Designing a nanobody against a Ruminococcus DUF3343 domain-containing protein

Target, the DUF3343 domain-containing protein from Ruminococcus: MMYYGVILLKKYILLNSVSSALKSKEILDKHNIKCSVERTPKNNIARSCGYSLLVLGDVDKAKDILLKNKISVLGIVNR

Starting nanobody (numbered sequentially, not by an antibody scheme): QVQLQESGGGLVEAGGSLRLSCLGSGLTSSIYIMGWFRQAPGKEREFVASIWLNTGITNYADSVKGRFTISRDNAKNTVYLQMSSLKPEDTAVYYCAGLLSIDNQVWGQGTQVTVSS

Predicted starting complex, target first:
Amino acid sequence: MMYYGVILLKKYILLNSVSSALKSKEILDKHNIKCSVERTPKNNIARSCGYSLLVLGDVDKAKDILLKNKISVLGIVNR
Amino acid sequence: QVQLQESGGGLVEAGGSLRLSCLGSGLTSSIYIMGWFRQAPGKEREFVASIWLNTGITNYADSVKGRFTISRDNAKNTVYLQMSSLKPEDTAVYYCAGLLSIDNQVWGQGTQVTVSS
């Protein structure tokens, strides 16, 4: 699928604390960006704080919003 | 396909140093994060250190902070773990890991580190 809005791509924003993950969920909800806080599997090198933020849709917009709210983002990875 | 191979393990006295290497081969441009886990006999595998290959951002387990340093040489597809001030508690098999996606992580075969008192 080539067109924006036809396929929802799932990407994870990786964060350095559980409190940042929960705050990020709150912030993104206020901006109507669909996301969820999920447990990162054990023995996954992306596990950092044990939780990651799954974002549906425009992950770059989500990252920008979080950075503007002073949330530290470690990086973004594909599902 | 990505393969990881560790090297540099061995026997060292407490207080000593070792440098582990992890060489990646294959589609290594697909790796987001590389790093190290370790597993001591009778214990669960535990995180040691990681580095984001694009940014160089690092993370360390509390038990190794200040003693271990992770670094990368992207031109050589290699990640290093410099271990200093080694303790008997650091004795373990050290595994390199590379994250291709949240659901796809590759492992090396492991290298033994033994720290004697």
């Amino acid at each position: 699928m080539m067109y924006y809005g036809v396929i929802l791509l799932k990407k994870y924003i990786l964060l350095n604390s559980v409190s940042s993950a929960l705050k990020s969920k709150e912030i993104l909800d206020k901006h109507n960006i669909k996301c969820s806080v999920e447990r990162t599997p054990k023995n996954n090198i992306a596990r950092s704080c044990g939780y990651s933020l799954l974002v549906l849709g425009d992950v770059d917009k989500a990252k920008d919003i979080l950075l503007k709210n002073k949330i530290s983002v470690l990086g973004i990875v594909n599902r | 396909q990505v393969q990881l191979q560790e090297s540099g393990g061995g026997l060292v006295e407490a207080g000593g140093s070792l440098r582990l290497s992890c060489l990646g081969s294959g589609l290594t441009s697909s790796i987001y994060i590389m790093g190290w886990f370790r597993q001591a006999p009778g214990k669960e595998r535990e995180f040691v250190a990681s580095i984001w290959l694009n940014t160089g951002i690092t993370n360390y387990a509390d038990s190794v902070k200040g003693r271990f340093t992770i670094s990368r040489d992207n031109a050589k597809n290699t990640v290093y773990l410099q271990m200093s001030s080694l303790k008997p508690e650091d004795t373990a098999v050290y595994y390199c890991a590379g994250l291709l996606s949240i659901d796809n992580q590759v492992w090396g075969q492991g290298t033994q580190v033994t720290v004697s008192s």

All structures and binding changes here are computed predictions, not lab measurements.

1. The starting nanobody is our first template, the best design so far. The replacements are S50T, A97D and L99T. Binder S50 (CDR2) and L99 (CDR3) rest against target I45, which A97 grazes. When binding is assessed, the variant is predicted to bind far less strongly than the template. No reliable complex emerges. Putting charge and polarity around a hydrophobic isoleucine is a plausible cause.

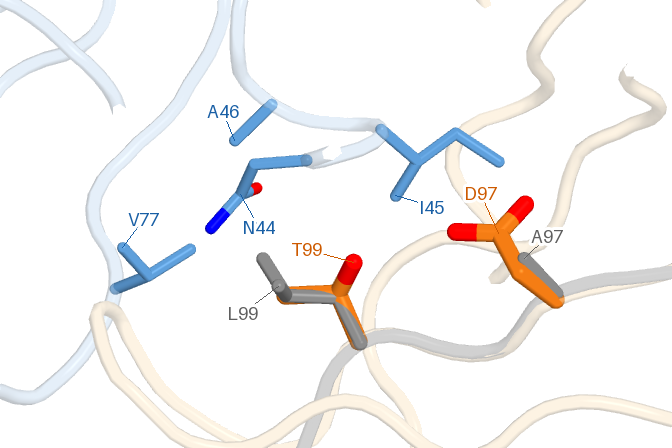
L99T and A97D laid onto the template's pose near target N44, I45, A46 and V77, with old side chains gray, new ones orange and target residues blue. Each close-up shows one of several predicted models, with close polar atoms joined by dashes; the text counts only contacts that most of the models share.

2. Next come S30R, N54D and D103E. Binder S30 and N54 have no steady contacts, while D103 makes a salt bridge and a backbone hydrogen bond with target R79. If we introduce these, predicted binding stays about the same, so the template stays too. R30 and D54 remain uninvolved, and E103 keeps both interactions while lying against R79. The longer acid apparently does the same job.

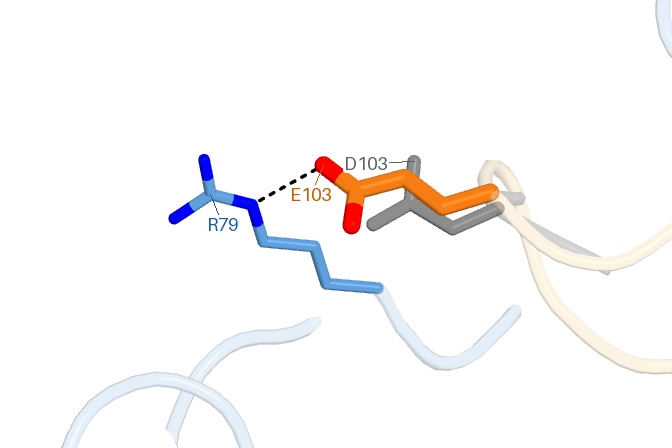
D103E beside target R79.

3. This trial combines Y32W, A97R and L99I. Binder Y32 (CDR1) touches target V77 and hydrogen-bonds to N78, including its backbone; A97 and L99 face target I45. With the binder modified this way, predicted affinity falls sharply. The complex cannot be modelled with confidence. Tryptophan lacks the tyrosine hydroxyl and arginine may crowd I45, but the effects cannot be separated.

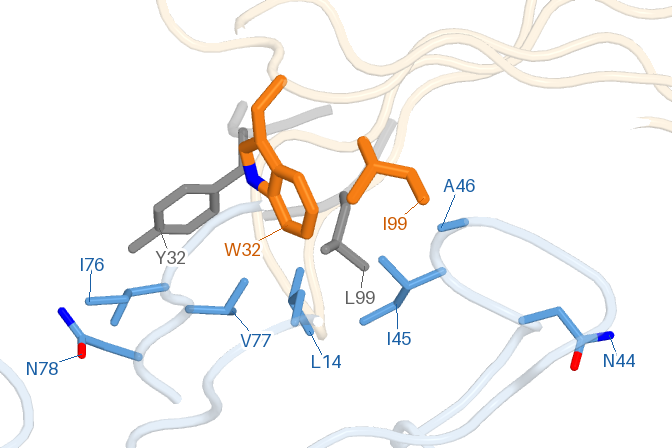
Y32W and L99I with target I45, V77 and N78.

4. Take M34V, W52L and D103W. Binder M34 brushes target I45, W52 (CDR2) covers target L14, L74, G75 and V77, and D103 pairs with target R79. The prediction for this set: much looser than the template. There is no dependable pose to inspect, but leucine is probably too small for the hydrophobic patch under W52.

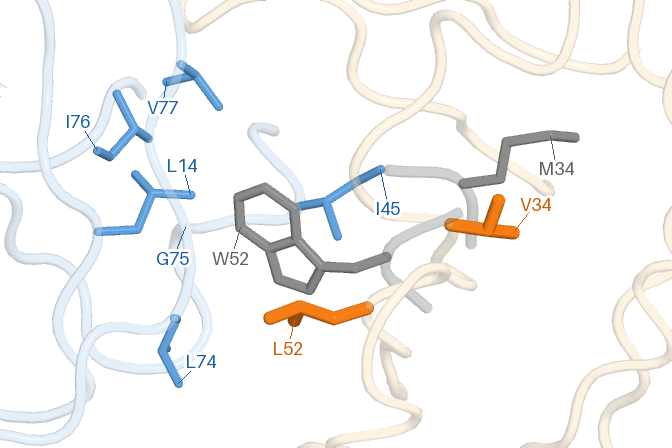
W52L and M34V with target L14, I45, L74, G75 and V77.

5. Here W52L comes with I31L and D103S. Binder I31 has no steady contact, W52 spans the hydrophobic patch, and D103 holds target R79. In the modelled complex, this variant binds far less favorably than the template. L31 stays uninvolved, L52 reaches only target L74, and S103 bonds to the R79 backbone without a salt bridge. Binder Y32 also loses its bond to the target N78 backbone. New contacts from binder F47 and S50 around target S48 apparently cannot make up for these losses.

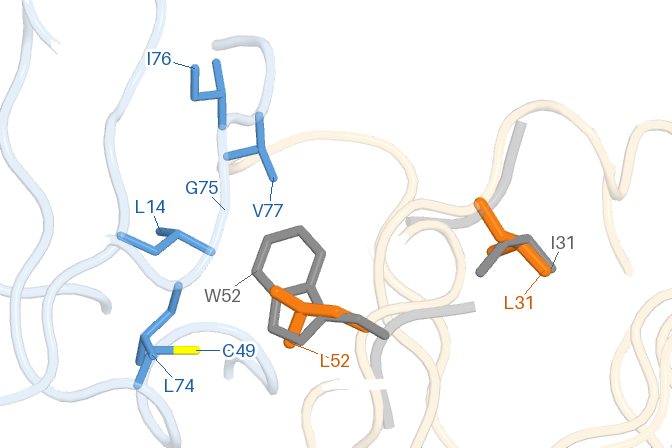
W52L and I31L with target L14, L74, G75 and V77.

6. The replacements are G35A, L99T and Q105A. Binder G35 skims target I45 and L99 leans on it, while Q105 touches target N44 and I45 and hydrogen-bonds to the backbone of N43 and I45. On assessment, predicted binding is far weaker than the template's. No convincing complex forms. Alanine cannot make glutamine's side-chain hydrogen bonds, and threonine offers I45 less hydrophobic surface, so the grip on this loop probably suffers.

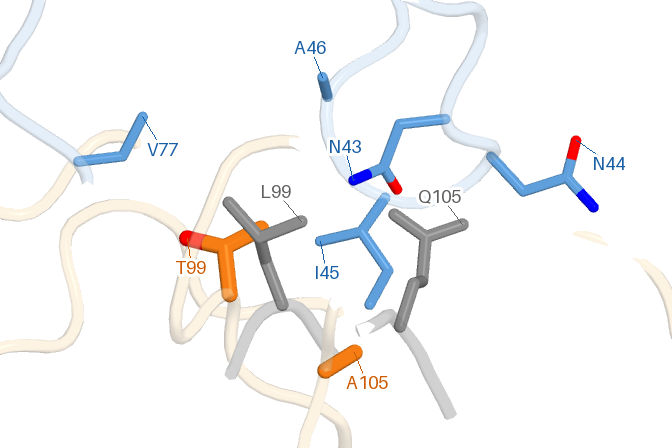
L99T and Q105A with target N43, N44 and I45.

7. Now consider I33V, G35I and L99T. Binder I33 touches target I45 and A46, G35 lies at the edge of I45, and L99 sits against it. Introduce these, and we see much looser predicted binding. The pose is too uncertain to read. Isoleucine may not fit where glycine was, though L99T is also a suspect, having accompanied large drops in trials 1 and 6.

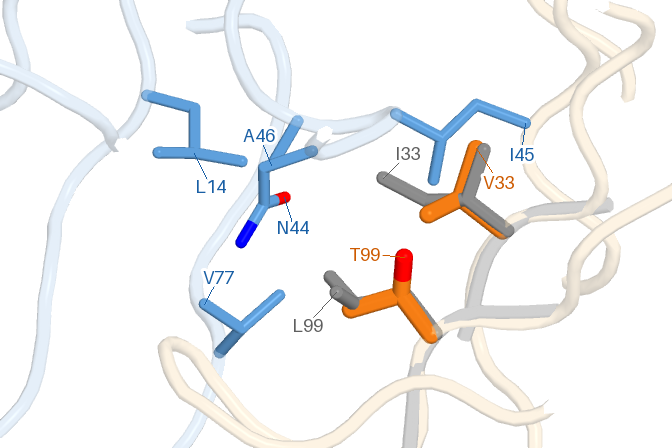
I33V and L99T laid onto the template's pose near target I45 and A46.

8. This trial makes N59R, I102L and D103Y. Binder N59 has no steady contact. I102 touches target Y12, V77 and R79, with backbone hydrogen bonds to N44, N78 and R79, and D103 has its R79 salt bridge. Through these replacements, predicted affinity rises, and the variant becomes the template. R59 touches target S48 and bonds to the R47 backbone. L102 keeps the backbone bonds and trades side-chain contact with R79 for P41. Y103 lies against target Y12, P41 and R79, retaining its backbone bond. The salt bridge is thus dispensable here, and the gain may come from broader packing, the reach of R59, or both.

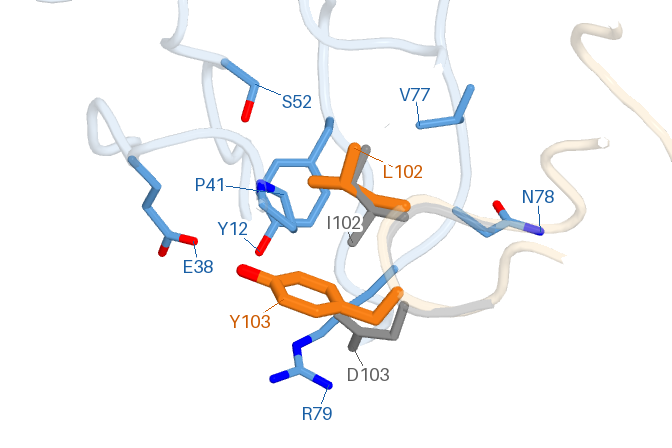
I102L and D103Y with target Y12, P41, V77 and R79.

9. Next are S50G, S101N and L102G. Binder S50 touches target I45, S101 touches target N78 and bonds to the R79 backbone, and L102 sits among target Y12, P41 and V77. Flagging this set: probably far looser than the template, by prediction. No trustworthy pose results. Glycine at 102 removes a hydrophobic anchor and may also loosen the backbone that pairs with the target.

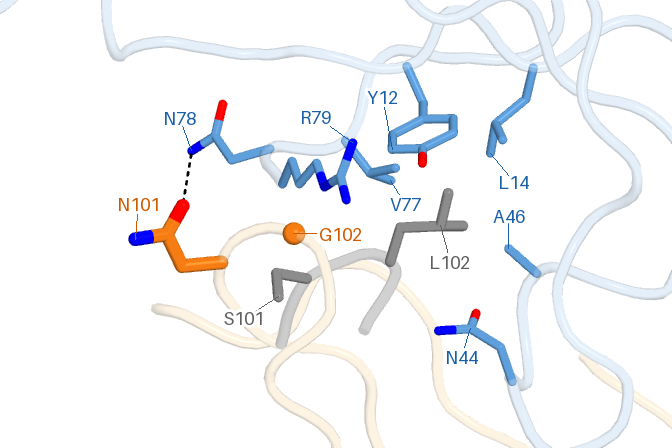
L102G and S101N with target Y12, V77, N78 and R79.

10. The replacements are Y32Q, I57F and L99K. Binder Y32 engages target V77 and N78, I57 grazes target L74, and L99 meets target I45. In the computed complex, the variant binds much less favorably than the template. Q32 keeps only V77, F57 has no steady contact, and K99 touches target N43 instead of I45. Contacts shift elsewhere too, with binder E44 losing its salt bridge to target K42. Lysine likely makes a poor partner for I45, and the missing N78 bonds may add to the cost.

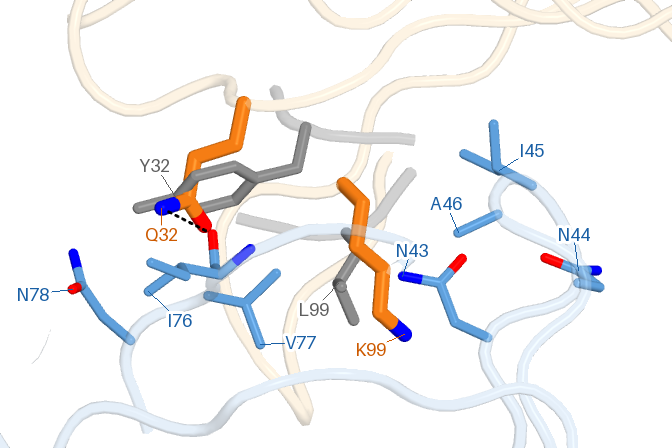
Y32Q and L99K with target N43, I45, V77 and N78.

11. Here we have G35M, R59Y and S101Q. Binder G35 borders target I45, R59 engages target R47 and S48, and S101 sits by target N78 and R79. Assessed against the target, the variant is expected to bind far less strongly than the template. Its placement is unresolved. Larger side chains at 35 and 101 may overfill tight spaces, although the loss of R59 could also matter.

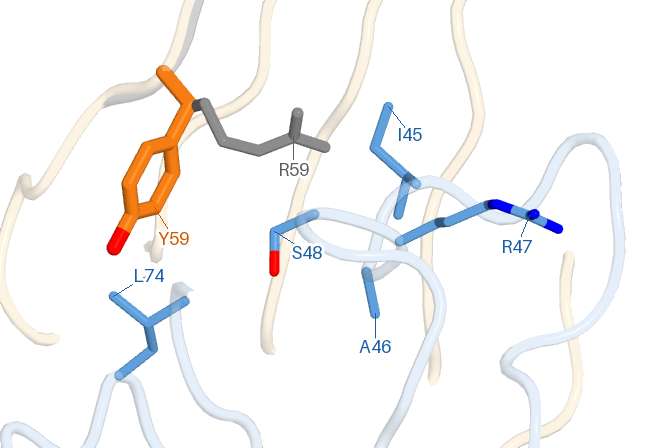
R59Y laid onto the template's pose near target R47 and S48.

12. Try Y32F, R59N and Q105Y. Binder Y32 hydrogen-bonds to target N78, R59 to the target R47 backbone, and Q105 to the backbone of target N43 and I45. If we introduce these, we see looser predicted binding. F32 still touches V77 and N78, and N59 touches R47, but neither forms hydrogen bonds. Y105 bonds to N43 and touches I45 without the old backbone bonds. Despite new bonds from binder S50 and W52, losing the original polar network probably explains the decline.

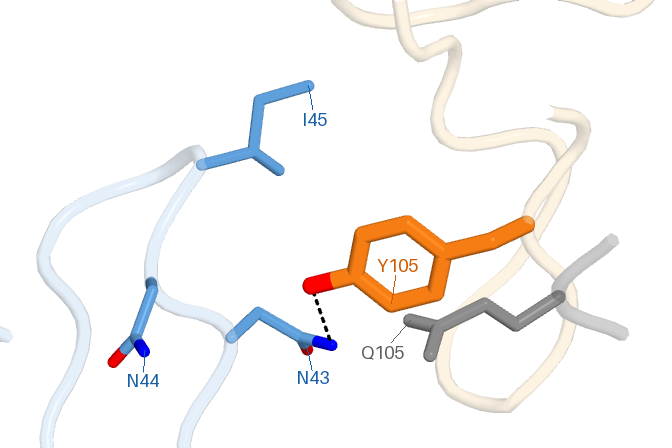
Q105Y with target N43, N44 and I45.

13. This trial combines G35W, S50M and W52L. Binder G35 and S50 flank target I45, and W52 covers target L14, L74, G75 and V77. So modified, the binder's predicted affinity drops steeply. No credible complex appears. The set plausibly adds bulk where I45 needs room while removing it from the patch that needs covering.

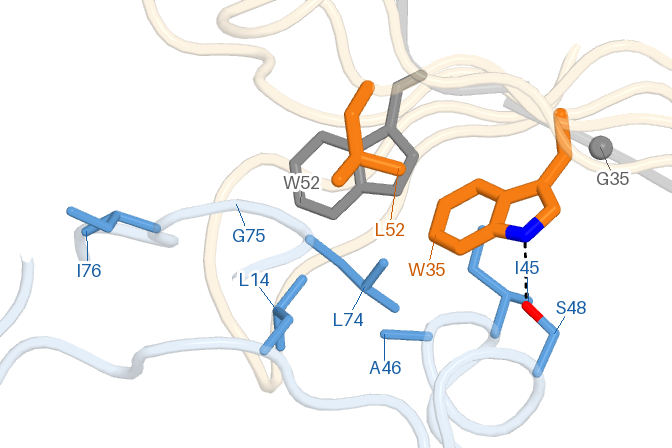
W52L and G35W with target L14, I45, L74 and G75.

14. Next come I33V, L99I and L102F. Binder I33 touches target I45 and A46, L99 touches I45, and L102 touches target Y12, P41 and V77. The prediction here: probably tighter than the template, which this variant now replaces. V33 and I99 keep the old contacts. F102 adds target T40, S52 and R79, retaining backbone bonds to N44 and N78 but not R79, and binder R59 gains a hydrogen bond to target S48. The ring probably fills its pocket better, though no trial isolates it. I33V and L99I are tolerated here, which points toward their companions in trials 3 and 7.

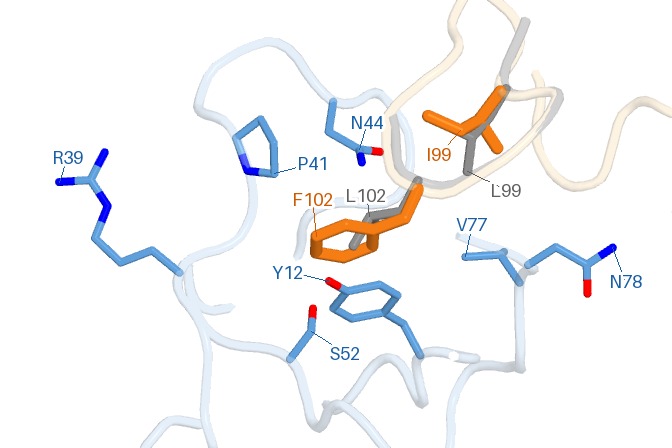
L102F and L99I with target Y12, P41, N44, S52 and V77.

15. The replacements are Y32W, R59Y and G98F. Binder Y32 engages target V77 and N78, R59 bonds to target R47 and S48, and G98 just reaches target I45. In the modelled complex, the variant binds far less favorably than the template. W32 has no steady contact, Y59 touches S48 without hydrogen bonds, and F98 still only grazes I45. Binder W52 also loses target L14, G75 and V77, suggesting that the added bulk disturbs the fit.

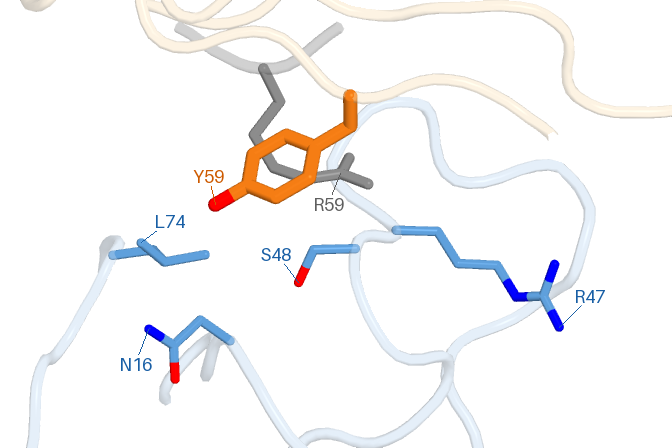
R59Y with target R47 and S48.

16. Take V33I, R59W and I99Y. Binder V33 touches target I45 and A46, R59 bonds to target R47 and S48, and I99 rests on I45. When assessed, the variant is predicted to bind far less strongly than the template. I33 keeps the same contacts, W59 touches target R47 and L74 without hydrogen bonds, and Y99 spreads across I45, A46 and V77. Meanwhile binder W52 loses L74, S101 loses contact with N78, and F102 loses its bond to N44. The new rings seem to gain contacts at their neighbors' expense.

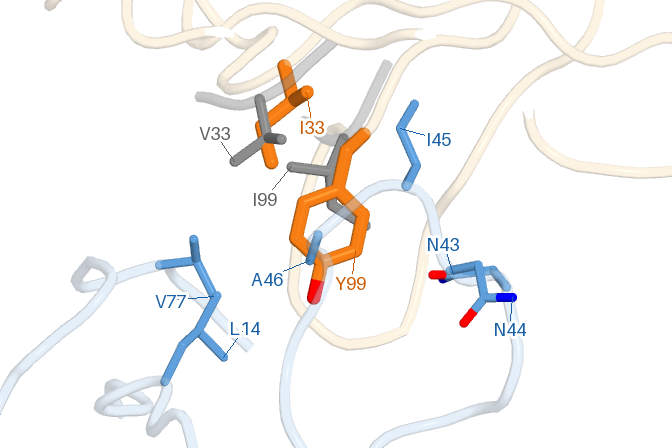
I99Y and V33I with target I45, A46 and V77.

The best design overall comes from trial 14. It carries I33V, N59R, L99I, I102F and D103Y, has a confidently modelled interface, and is predicted to bind far better than the starting nanobody.

Final sequence: QVQLQESGGGLVEAGGSLRLSCLGSGLTSSIYVMGWFRQAPGKEREFVASIWLNTGITRYADSVKGRFTISRDNAKNTVYLQMSSLKPEDTAVYYCAGILSFYNQVWGQGTQVTVSS

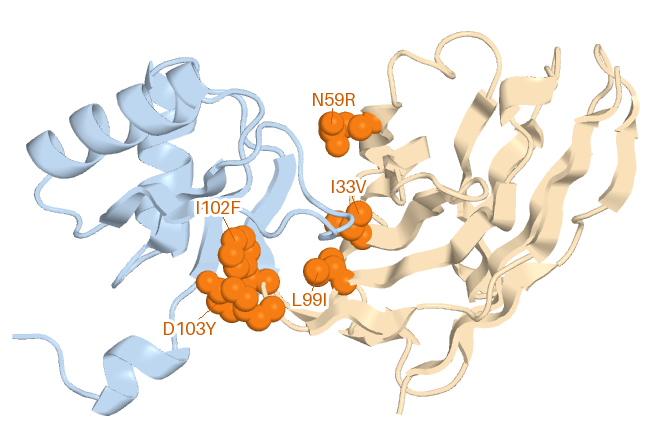
The whole final complex, with the target pale blue, the binder pale orange and side chains that differ from the start as orange spheres.

So what does this target want? Every trial changes several residues, so these preferences are inferences. The predictions favor a snug, uncharged socket for target I45: valine or isoleucine at binder 33, leucine or isoleucine at 99, and small G35, S50 and A97, supported by framework F37 and F47. They favor W52 over the target's L14, L74, G75 and V77 patch, and F102 and Y103 against target Y12, P41 and R79, with the CDR3 backbone bonded to the target's last residues.

Around those hydrophobic contacts, the predictions favor hydrogen bonds from binder Y32 to target N78, R59 to target R47 and S48, S101 to the target R79 backbone, and Q105 to the backbone of target N43 and I45. They argue against charge or extra bulk around I45, shrinking W52, stripping the side chain from 102, and trading the hydrogen bonds of Y32 or R59 for other aromatic rings.